Mutating a minibinder against Burkholderiales phospholipase D

Target, phospholipase D (possibly a single domain): MTRKHLTSIGLALAVAFASAHAPAAQRVPLTGATVDVYFAPQDEIGPPVADLIRSAKRRVWVAGYYFTHAEVGKALREAKGRGIDVRVVLDSSQFRDAQYSGATYLLNAGVPVWMNDRHAVMHHKFIVVDDDRTAFGSANFTKAAMGGRKVDPAKSNAENFNIFFGVPALTKQYADEFGRLAAESVLQRDRS

Starting binder and initial reference: NRARTQRFLDEAKRNRARIARRLQRVLAAGDNSRGTRQLITTLEQILGMKSFMVSHYQAELRK

Structure prediction before any mutation:
Amino acid sequence: MTRKHLTSIGLALAVAFASAHAPAAQRVPLTGATVDVYFAPQDEIGPPVADLIRSAKRRVWVAGYYFTHAEVGKALREAKGRGIDVRVVLDSSQFRDAQYSGATYLLNAGVPVWMNDRHAVMHHKFIVVDDDRTAFGSANFTKAAMGGRKVDPAKSNAENFNIFFGVPALTKQYADEFGRLAAESVLQRDRS
Amino acid sequence: NRARTQRFLDEAKRNRARIARRLQRVLAAGDNSRGTRQLITTLEQILGMKSFMVSHYQAELRK
Repeated sequence: MTRKHLTSIGLALAVAFASAHAPAAQRVPLTGATVDVYFAPQDEIGPPVADLIRSAKRRVWVAGYYFTHAEVGKALREAKGRGIDVRVVLDSSQFRDAQYSGATYLLNAGVPVWMNDRHAVMHHKFIVVDDDRTAFGSANFTKAAMGGRKVDPAKSNAENFNIFFGVPALTKQYADEFGRLAAESVLQRDRS
Repeated sequence: NRARTQRFLDEAKRNRARIARRLQRVLAAGDNSRGTRQLITTLEQILGMKSFMVSHYQAELRK
């Protein structure tokens, strides 16, 4: 290759890398928005999350790590039965031994579930509902994480969880992240 | 489809039994380390989910 070819290739690569370094932070204004804030175990997270899922008119997209919470699973199955676009991405640990996960319940109901094995841990815990509701925090979708006054303190986690209402720009950011996660993940076979 | 629901019920029962046996072995070992306590909590949560699945499919078959 001549010096001109190397210079041209180098410039093209520099431009491509500069484009790949777009700003990491994306500021989302919250004018007119509300957020419901939960701290487990003193707050119970499961029922408001199930209610959020039940409120869906178009889609419910979930990214999670551990998923064993029966009422959240039931709400997702019911939403699927109503024709809602229900999608779930879970960390690969939930598929190492499928008998140990709640993913089987969703797959049996025809919910598309992706396995993500592209990271040391895919550790997201978030929910996208329609175009304007976004929920996330530290709590896995488990009884131990989602709290309540009846949970044995020795078997419960200290967690936070937040449900944002009326922030379409935030919901778009999380929907885009869900799409990125699903694209690098493996869709699991329908068990029906 | 009743046959499909029966398969799911039978699978959930087998999985519940496997998880219950594993939990009993871990409890019988008597290890109080933090890692073992976390494992016990995880197995109890999985057992709860499989028990829910058994009840769910049993109810579907009674309809």

Every structure and binding verdict here is a computed prediction, not a measurement.

1. Y57H gives a large predicted loss. In the reference, Y57 on binder helix 2 hydrogen-bonds to target N108, whereas the mutant cannot be placed with confidence. Histidine can also hydrogen-bond, but it may be too short to reach as far as the tyrosine hydroxyl.

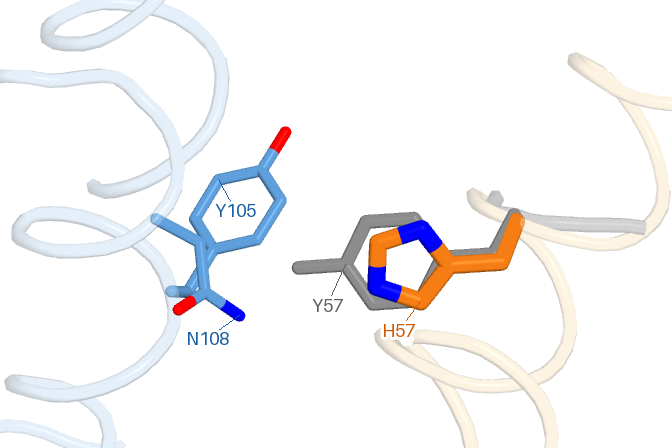
Y57H near target Y105 and N108, overlaid on the reference pose, with the old side chain gray, the new one orange and target residues blue. Each close-up shows one of several predicted models, with close polar atoms joined by dashes; the text counts only contacts that most of the models share.

2. I46M with M49K is predicted to be very damaging, and no reliable complex emerges. On helix 2 of the reference, I46 touches target Y100, while M49 nestles among target T68, A70, G102 and Y105. Burying a lysine charge there is probably costly, though the two mutations cannot be judged separately.

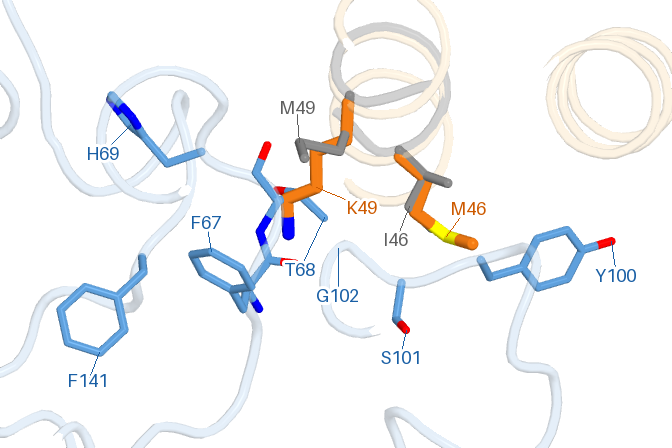
I46M and M49K overlaid on the reference pose, near target T68, Y100 and G102.

3. Q45L is far inferior by the score. Q45, on helix 2, hydrogen-bonds to target T142 and to the backbone of the target's K143 and A144. Leucine's side chain cannot make such bonds, which may be why the mutant's binding mode is uncertain.

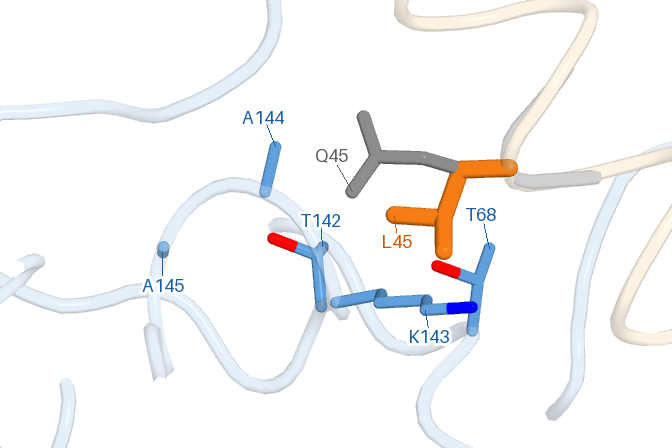
Q45L overlaid on the reference pose, beside target T142, K143 and A144.

4. M53H is predicted to impair binding. M53 on helix 2 lies against target T104 and Y105, but histidine reaches only Y105. Binder M49 and F52 also lose Y105, and binder Q45 gives up its bond to T142 while gaining contact with K143. A flexible, nonpolar side chain seems to fit this patch better than a polar ring.

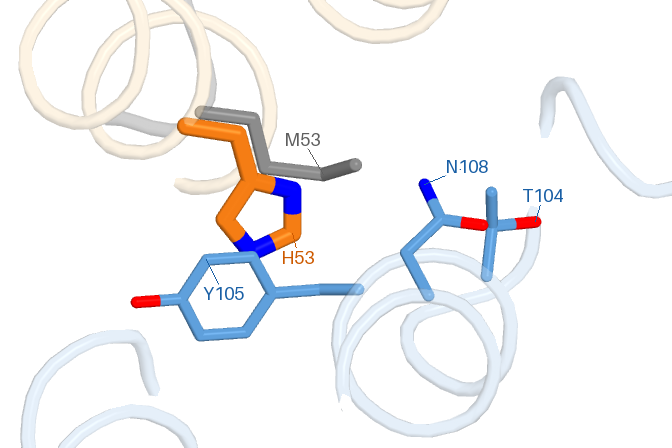
M53H with target T104, Y105 and N108.

5. N15E with Q45R brings a large predicted loss and leaves the pose unresolved. The pair replaces a helix 1 contact with target Q99 and the glutamine that bonds to the target's 142–144 stretch. Arginine may be too bulky there, or repelled by target K143, but N15E could contribute too.

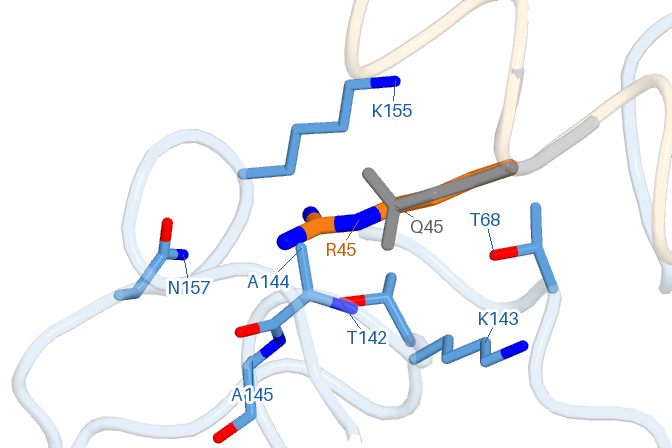
Q45R overlaid on the reference pose, near target T142, K143, A144 and K155.

6. R14A is predicted to be advantageous. Neither side chain at this helix 1 position touches the target consistently, but binder R18, one turn along, gains a salt bridge to target D97. Removing a neighboring positive charge may let R18 settle there, and alanine also favors helices. This mutant becomes the reference.

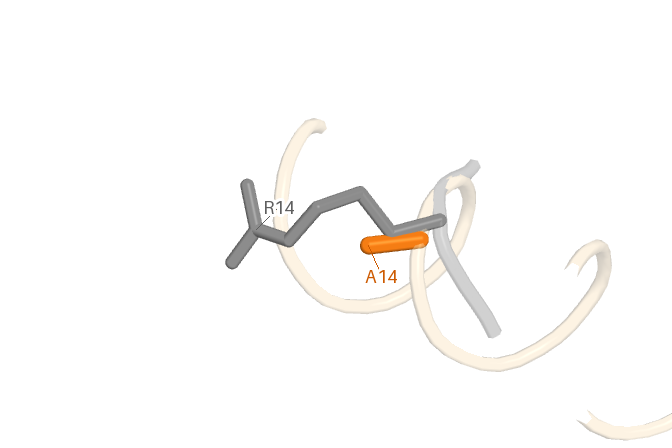
R14A, with no target residue near enough to draw.

7. E11D is predicted to impair binding severely. Both acids form a salt bridge from helix 1 to target R191, so the contacts do not explain the result. Aspartate's shorter reach or weaker helix preference might matter.

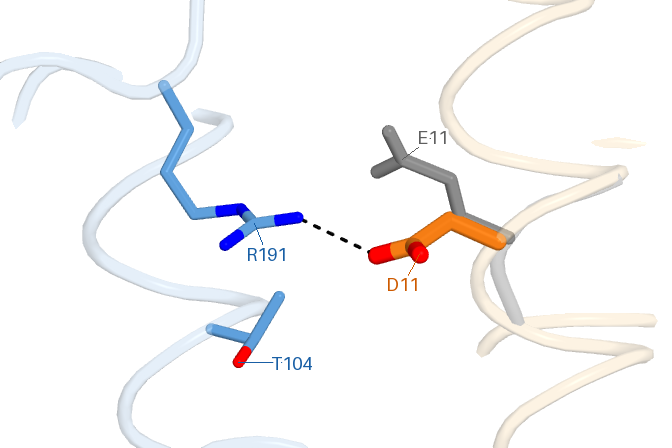
E11D with target T104 and R191.

8. E11S with E44D is far inferior by the score. Both positions disengage, removing the salt bridges from helix 1 to target R191 and from helix 2 to target K155. Binder R4 also loses target S192. Serine lacks the charge and aspartate probably lacks the reach, but their shares of the loss are unknown.

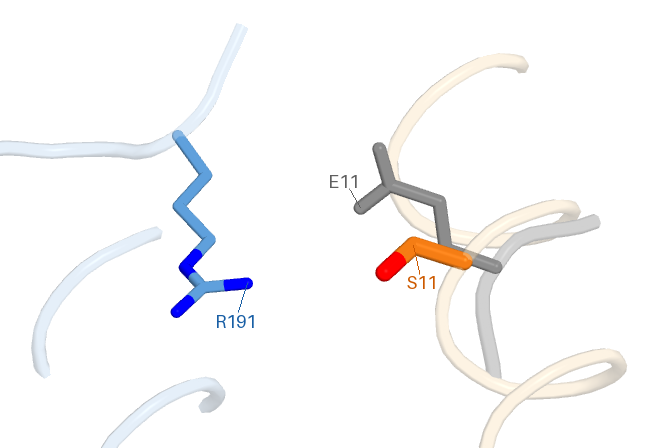
E11S and target R191.

9. R4Y comes out as a large predicted loss, without a dependable pose. R4, near the start of helix 1, rests against target S192. As that residue ends the modelled chain, a positive side chain may suit its terminal carboxylate, although the recorded packing alone hardly explains so large a drop.

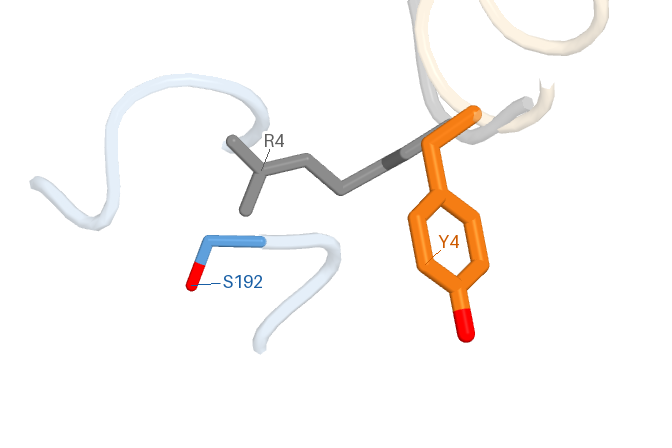
R4Y overlaid on the reference pose, next to target S192.

10. R22P is predicted to be highly damaging. R22 only grazes target F95, yet the mutant has no trustworthy placement. Proline lacks a backbone NH, so the likely cause is disruption of binder helix 1.

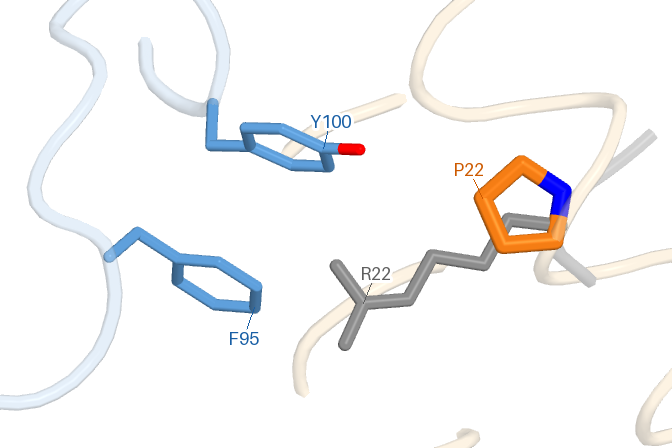
R22P overlaid on the reference pose, near target F95 and Y100.

11. L43I is inferior by the score. Both residues merely brush target F95 from helix 2, but farther along, binder H56 loses a hydrogen bond that it makes to target R77 in the current reference. Isoleucine's branching near the backbone may shift the helix.

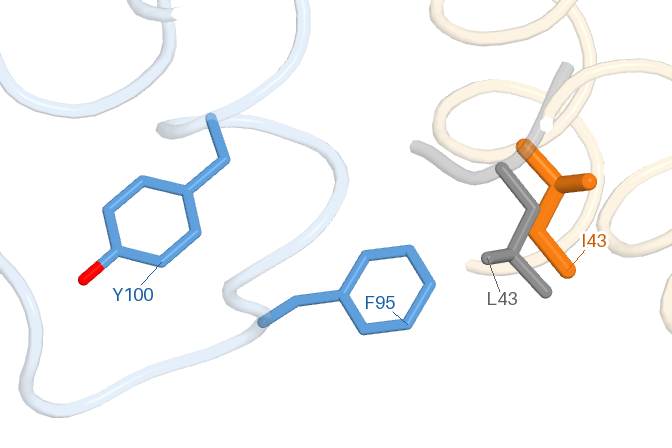
L43I with target F95 and Y100.

12. R18E gives a predicted loss. The salt bridge from helix 1 to target D97 disappears, and the glutamate lies against target Y100 instead. Binder K50 gains contact with Y100 and binder H56 bonds to target Y105, while binder Q45 loses its packing against A144. The new contacts apparently cannot make up for putting an acid near D97.

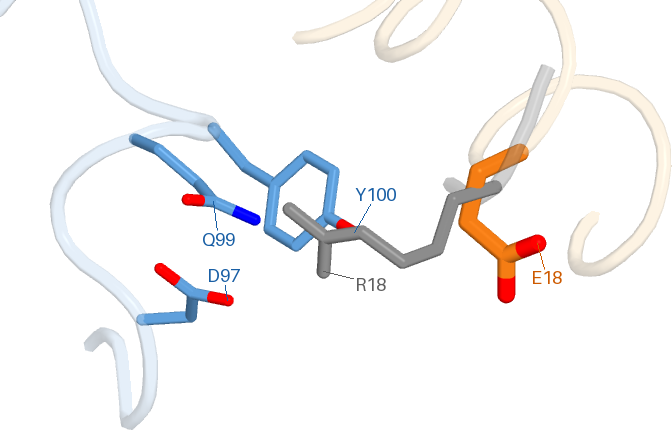
R18E with target D97, Q99 and Y100.

13. M49Q with F52I is predicted to weaken binding sharply, and the docking becomes uncertain. Both helix 2 residues normally cover target A70 and Y105. Glutamine adds polarity and isoleucine removes an aromatic face, so either could spoil this nonpolar patch.

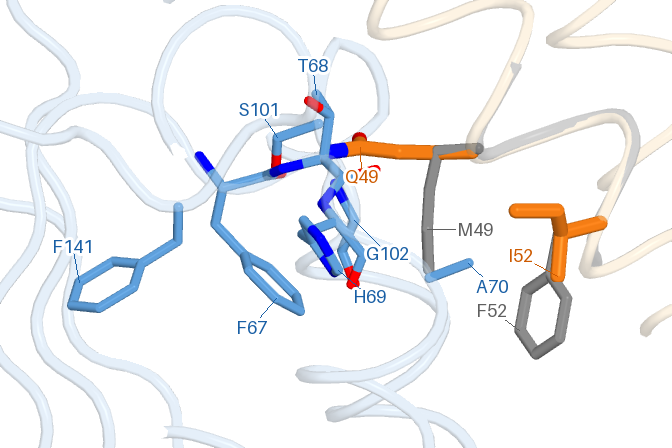
M49Q and F52I overlaid on the reference pose, near target T68, A70 and G102.

14. Q45E is predicted to improve binding. Glutamate keeps the reference's hydrogen bonds to the backbone of target K143 and A144 and adds one to target T68. It now sits against T68, T142 and K143 rather than A144. A carboxylate plausibly suits this cluster of hydrogen-bond donors, which would also fit the losses in the leucine and arginine mutants. The reference now carries R14A and Q45E.

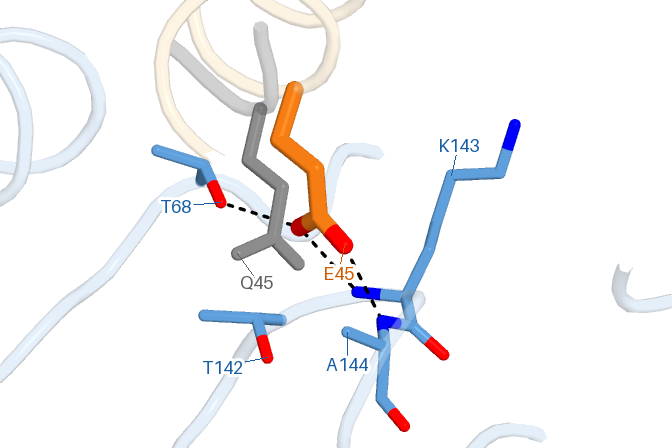
Q45E with target T68, T142, K143 and A144.

15. F8Y with K50F yields a predicted gain. On helix 1, Y8 keeps the contact with target N108 and adds a hydrogen bond to the backbone of target R191, presumably through its hydroxyl. On helix 2, F50 lies against target S101 as the lysine did, but without a charge. Binder H56 also gains a hydrogen bond to target Y105. Both mutations are kept, though neither can be credited alone.

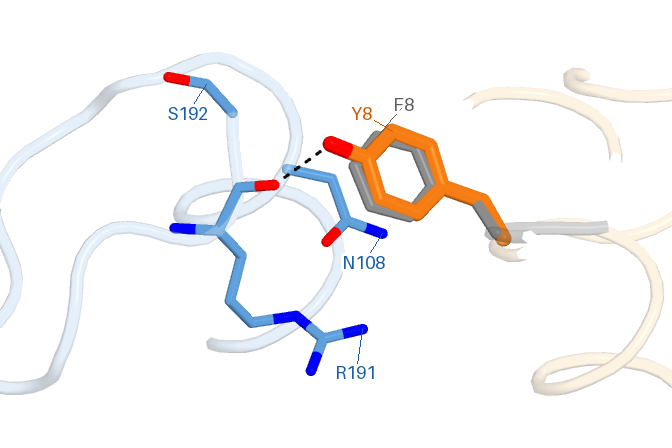
F8Y with target N108, R191 and S192.

The best design combines F8Y, R14A, Q45E and K50F. It is far superior to the start by the score, with a confidently predicted interface.

Final binder: NRARTQRYLDEAKANRARIARRLQRVLAAGDNSRGTRQLITTLEEILGMFSFMVSHYQAELRK

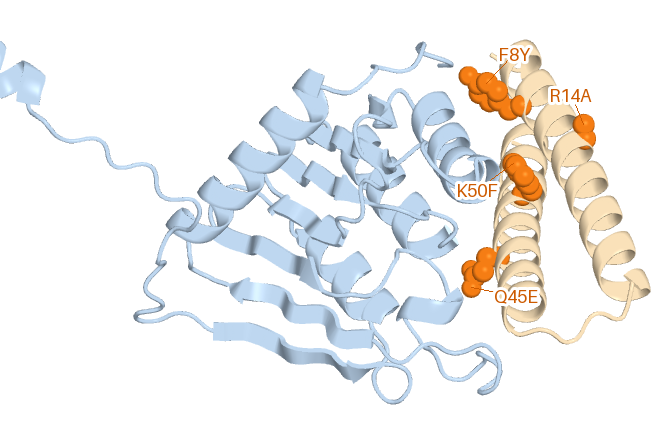
The final complex, with the target pale blue, the binder pale orange and side chains that differ from the start as orange spheres.

The predictions favor a nonpolar center on binder helix 2, with M49, F52 and M53 covering the target surface around A70, T104 and Y105. In the final model, binder R22, L39, T42, L43 and I46 also gather around target F95. Polar anchors surround this center. Binder position 45 does best as glutamate, bonding to target T68 and the K143–A144 backbone, while binder Y57 reaches target N108 and binder H56 bonds to target R77 and Y105.

The favored charge pairs are binder E11 with target R191, R18 with target D97 and, less directly tested, E44 with target K155. The models also prefer arginine to tyrosine at binder position 4 and alanine to arginine at 14, with Y8 and F50 supported only as a pair. They disfavor polar replacements in the nonpolar center, leucine and probably arginine at 45, shortened anchors at 11 and 57, an acid at 18, isoleucine at 43 and proline within helix 1.